# Fitting a helical minibinder to an EfeO-type cupredoxin-like domain

This site posed a problem of mixed chemistry: nonpolar side chains and open backbone groups lay along strands bordered by charged residues, many of them arginines. A binder had to cover the nonpolar patches while accommodating their polar neighbours. The target was an EfeO-type cupredoxin-like domain-containing protein from Sphingomonas, approached by the third and fourth helices of a 74-residue minibinder.

Target sequence: MKALILSLAVLATPAAAQAPNWAKAQPISITMTDHGFVPRRIALRQGAPYVLRVTNRSDKGHNLTQKAFFAAARVRPEDRGETRDGQIVLASGERVTVRFLAPVTRRGGTYQFSSTTLADASDDYKGVFVIR

Starting binder: MSVEEEFRRILENPGDEELFRRFFDKHMRPYLGEEEFESFYRNALEMFLEGDPEEREEILEDIRRLVEALKKGR

All structures and effects were computed, and none was measured. Each candidate was compared with the parent, the best design up to that point.

## 1. N43Q/R65H

Binder Asn43, in helix 3, hydrogen-bonded to the backbone of target Arg41 and Ala43. Binder Arg65, in helix 4, contacted target His35, Val38 and Arg40.

The N43Q/R65H variant was predicted to bind more tightly and became the parent. Gln43 lay against target Ile28 and hydrogen-bonded to the Ser29 backbone, while His65 touched only target His35. Longer reach at 43 or relief of repulsion from target Arg40 may have helped, but neither mutation was isolated.

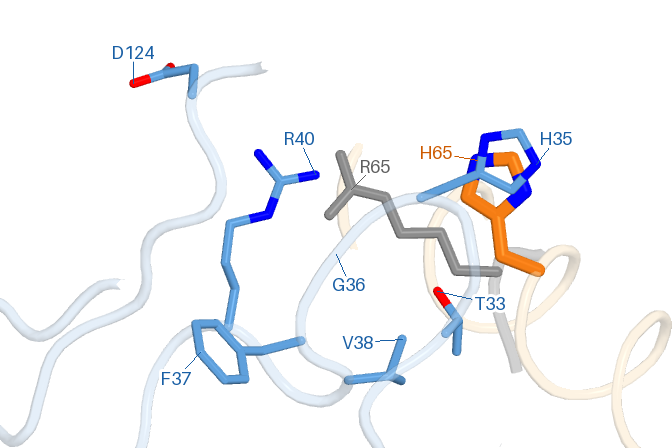
R65H near target His35, Val38 and Arg40, with the old side chain gray, the new one orange and target residues blue. Throughout, dashed lines are the polar contacts of just the one model drawn; a bond that most other predictions lack is treated as absent in the text.

## 2. S2T

Binder Ser2, in the N-terminal loop, had no lasting target contact.

With S2T, modelled binding stayed about the same, and the parent was kept. Threonine also made no steady contact, so its extra methyl group probably had nothing to cover.

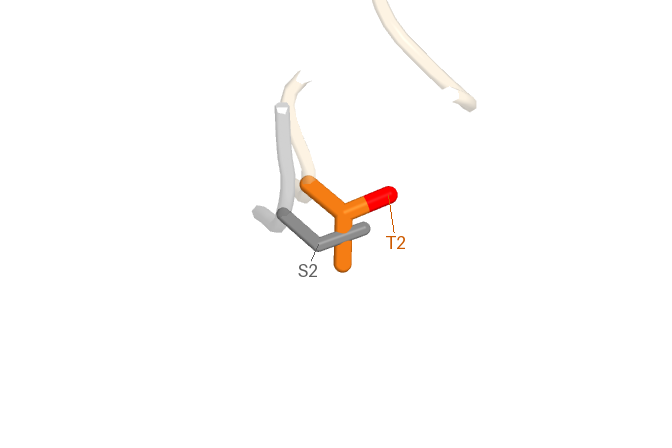
S2T, with no target residue near enough to draw.

## 3. S39V

Binder Ser39, in helix 3, rested on target Pro27 and hydrogen-bonded to Ser29.

Against the parent, S39V roughly tied on predicted affinity and was not adopted. Valine covered target Pro27, Ile28 and Ser29, but the hydrogen bond disappeared, as did the salt bridge from binder Glu35 to target Arg53. Added packing may have offset these polar losses.

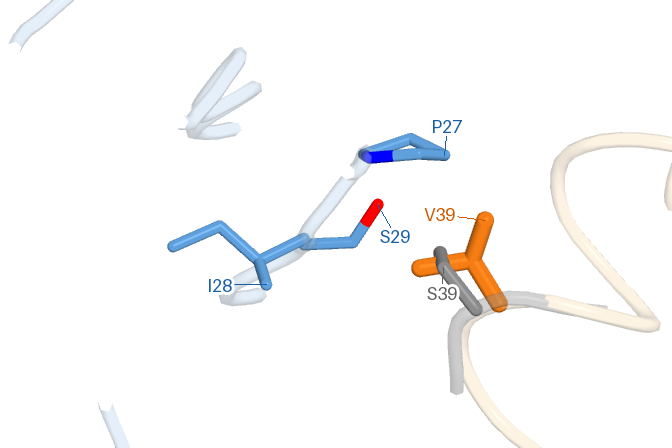
S39V beside target Pro27, Ile28 and Ser29.

## 4. E68M

Binder Glu68, in helix 4, only grazed target His35.

With E68M, the binder ranked alongside the parent in predicted binding, so Glu68 stayed. Methionine found no steady partner, suggesting that this position was too peripheral to reward a hydrophobic side chain.

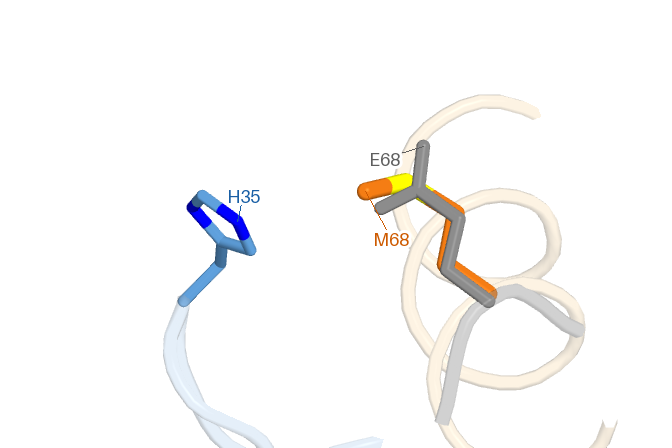
E68M near target His35.

## 5. L70A

Binder Leu70, late in helix 4, leaned against Arg57 in a target loop.

L70A appeared strongly detrimental to predicted binding and was dropped. Alanine scarcely reached Arg57, and contacts shifted as far away as helix 3, where binder Gln43 left target Ile28. Arginine's hydrocarbon stem offers a packing surface, and leucine probably used it to steady the interface.

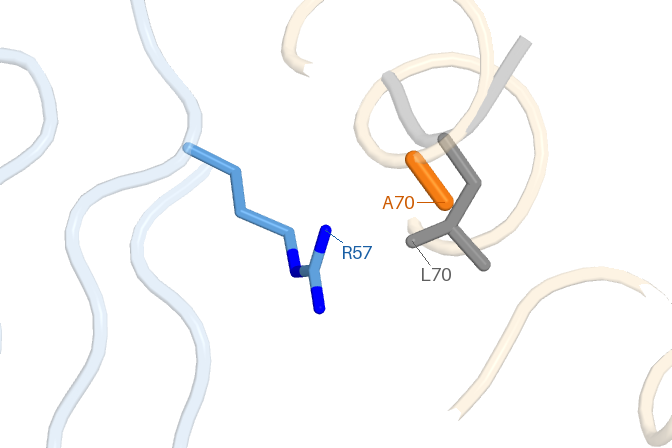
L70A beside target Arg57.

## 6. Q43L/R74N

Binder Gln43 contacted target Ile28 and the Ser29 backbone. The binder's terminal Arg74 formed salt bridges with target Asp34 and Asp59 and touched Arg57 and Ser58.

The Q43L/R74N variant was predicted to bind far less tightly and was discarded. Leu43 settled on target Pro39, unable to hydrogen-bond through its side chain. Asn74 hydrogen-bonded to target Arg57 and Asp59 but could form no salt bridges. Either loss might have contributed.

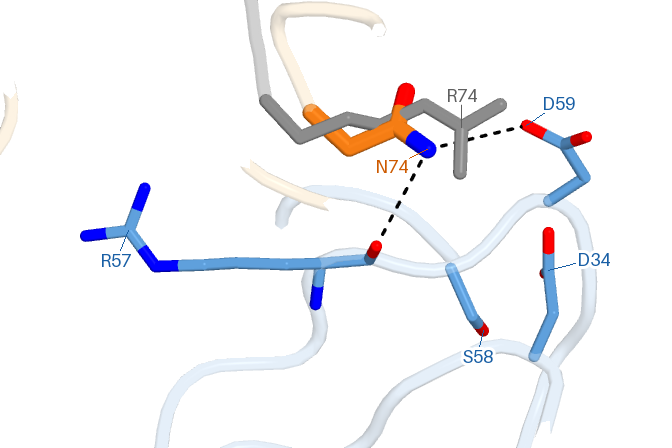
R74N among target Asp34, Arg57, Ser58 and Asp59.

## 7. Q43N/A69Q

Binder Gln43 lay along target Ile28 and Ser29, while binder Ala69, in helix 4, just brushed target Arg57.

Carrying Q43N/A69Q, the binder was expected to bind much as before, and the parent remained. Asn43 touched target Pro39 and hydrogen-bonded to the Arg41 backbone. Gln69 reached target Thr33 and Arg57 and bonded to the Asp34 and Arg57 backbones. Either both mutations were neutral or their effects cancelled.

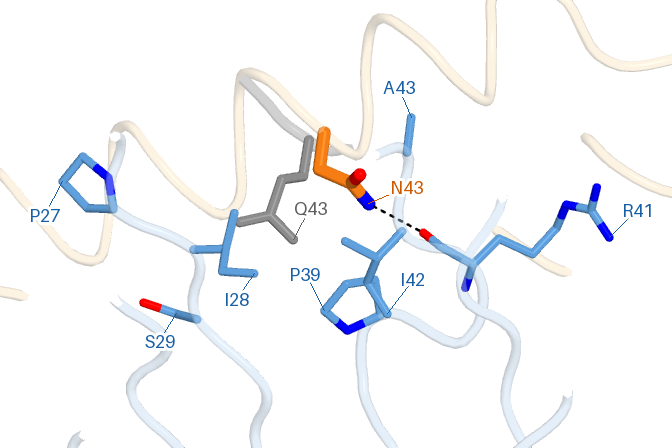
Q43N near target Ile28, Ser29, Pro39 and Arg41.

## 8. E38R

Binder Glu38, in helix 3, had no regular partner on the target.

E38R drew level with the parent on computed affinity and was not retained. Arginine likewise engaged nothing consistently, which probably explained why reversing the charge mattered so little.

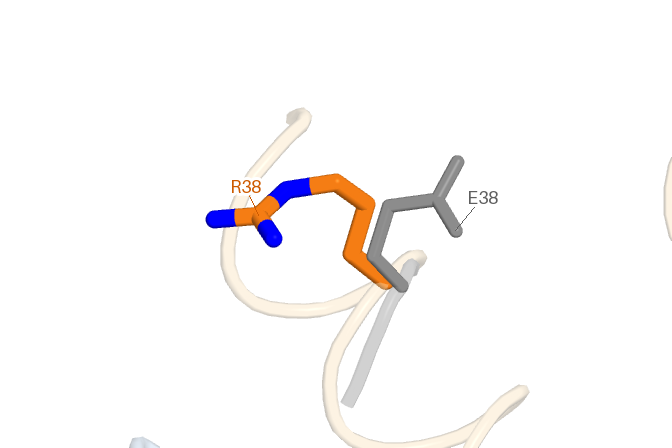
E38R, with no target residue within drawing range.

## 9. K71R

Binder Lys71, near the end of helix 4, made no persistent target contact.

With K71R, the binder was predicted to rank beside the parent, which was kept. Arginine preserved the positive charge and gained no contact, plausibly leaving the interface undisturbed.

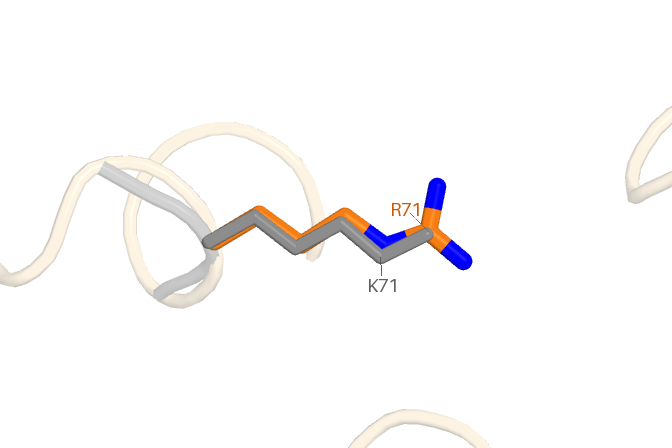
K71R, with no target residue nearby to show.

## 10. M47E/L70E

Binder Met47, in helix 3, lay against target Arg41 and Ala43, and binder Leu70 against target Arg57.

M47E/L70E appeared severely detrimental to predicted binding and was rejected. No reliable bound arrangement emerged, so new contacts could not be assigned. Glutamate might seem a natural partner for these arginines, but losing nonpolar packing may have mattered more. The two mutations' effects could not be separated.

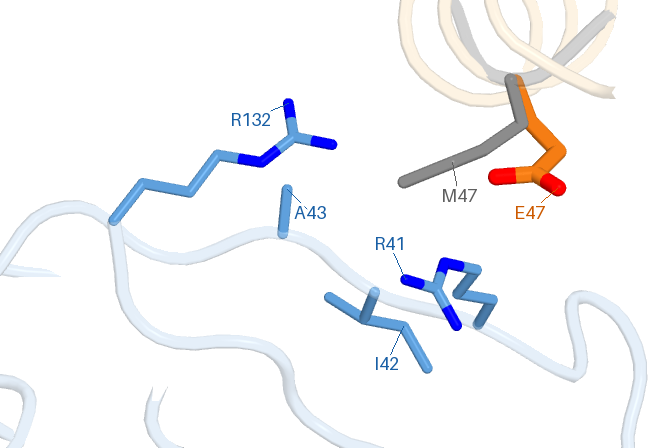
M47E near target Arg41, Ile42, Ala43 and Arg132, with the variant superimposed on the parent's pose.

## 11. Q43M

Binder Gln43 combined packing on target Ile28 with a hydrogen bond to the Ser29 backbone.

The Q43M variant was predicted to bind less tightly, so glutamine stayed. Methionine lay against target Pro39 and Ile42 instead. It has similar reach but no amide, suggesting that hydrogen bonding to the strand backbone mattered here. That reading also fitted the leucine and asparagine candidates, although each carried a second mutation.

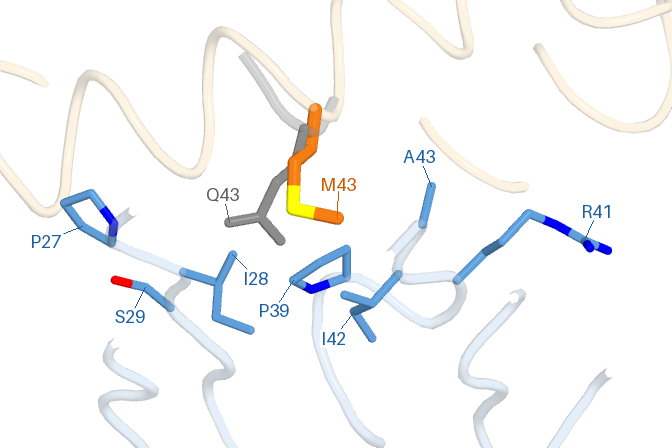
Q43M among target Ile28, Ser29, Pro39 and Ile42.

## 12. I63Y

Binder Ile63, in helix 4, had no stable contact with the target.

With I63Y, modelled binding improved, and this candidate became the parent. Tyrosine reached target Val38 and Pro39, with no other contact changes noted. Its longer, flat side chain probably covered nonpolar surface that isoleucine could not reach.

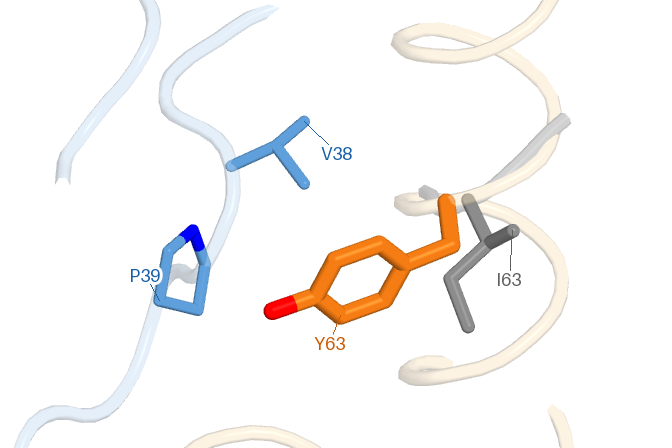
I63Y beside target Val38 and Pro39.

## 13. E58A

Binder Glu58, in helix 4, rested against target Arg40 and formed a salt bridge with it.

Against the parent, E58A was about even on predicted affinity and was not carried forward. Alanine lost the contact. The salt bridge may have been worth little because water competes for such charges, or because binder Asp62 also paired with Arg40.

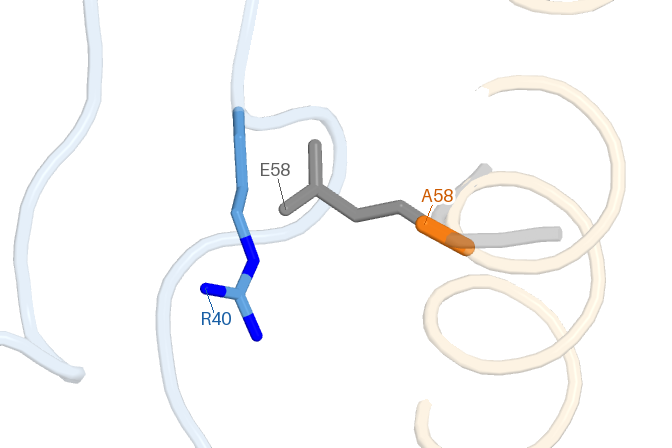
E58A near target Arg40.

## 14. R74Q

Binder Arg74 paired with target Asp34 and Asp59, lay against Arg57 and bonded to it through its own backbone.

With R74Q, predicted binding ranked alongside that of the parent, which stayed in place. Glutamine held no steady contact, but binder Lys72 gained a salt bridge to target Asp34, perhaps compensating. This cast suspicion on Q43L in candidate 6, although the parent and the replacement at 74 both differed there.

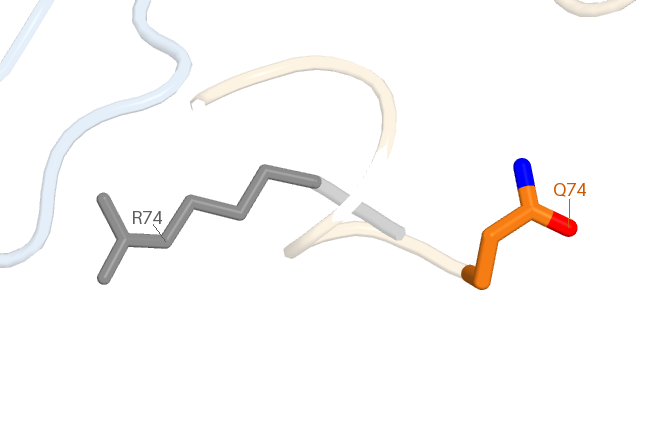
R74Q, with the parent superimposed on the new pose and no target residue close enough to draw.

## 15. H65N/L70S

In helix 4, binder His65 touched target His35, and binder Leu70 touched target Arg57.

H65N/L70S appeared highly detrimental to computed binding and was set aside. Asn65 kept the His35 contact, whereas Ser70 hardly met Arg57, and binder Arg74 lost its salt bridge to target Asp34. Given the L70A result, removing leucine was the likelier cause, though H65N was never tested alone.

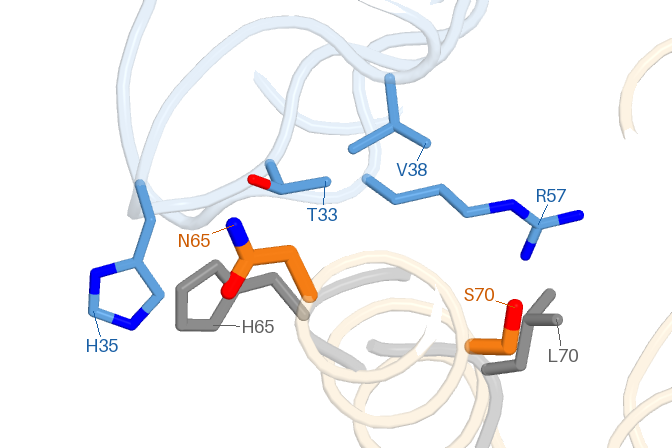
H65N/L70S near target Thr33, His35, Val38 and Arg57.

## 16. F40Y

Binder Phe40, in helix 3, sat against target Ser29, Ile30 and Pro39.

The F40Y variant was predicted to bind about as tightly as the parent and was not adopted. Tyrosine kept that packing and added hydrogen bonds to target Thr31, while binder Arg42 lost touch with target Gln26. The new bonds may only have repaid the cost of stripping water from the hydroxyl.

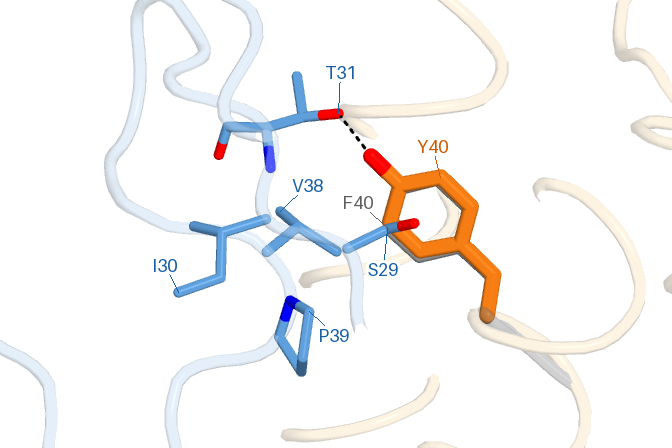
F40Y among target Ser29, Ile30, Thr31 and Pro39.

## The final design and the target's preferences

The best design was candidate 12, carrying N43Q/I63Y/R65H. It was predicted to bind far better than the starting binder, with a confidently modelled interface.

Final binder: MSVEEEFRRILENPGDEELFRRFFDKHMRPYLGEEEFESFYRQALEMFLEGDPEEREEILEDYRHLVEALKKGR

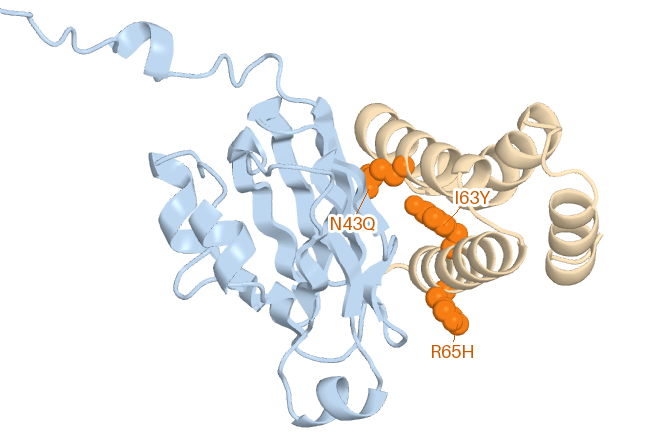
The final complex, with the target pale blue, the binder pale orange and side chains differing from the start as orange spheres.

The predictions favored nonpolar coverage of the target's Val38 and Pro39 region, with tyrosine at binder position 63 alongside Leu66 and an aromatic ring at 40. They also favored leucine at binder position 70 against target Arg57, and an amide at 43 able to hydrogen-bond to the strand backbone. Histidine at 65 avoided a like-charge encounter with target Arg40, though its separate benefit remained unproven.

Binder Glu35, Glu36, Glu46, Glu50 and Asp62 paired with target arginines in the final model but were never varied. The salt bridges from binder Glu58 and Arg74 each seemed dispensable, and the mutations at 2, 38, 68 and 71 offered no predicted gain. The changes to avoid, by these predictions, were small or charged replacements for Leu70 and hydrophobic replacements for Gln43.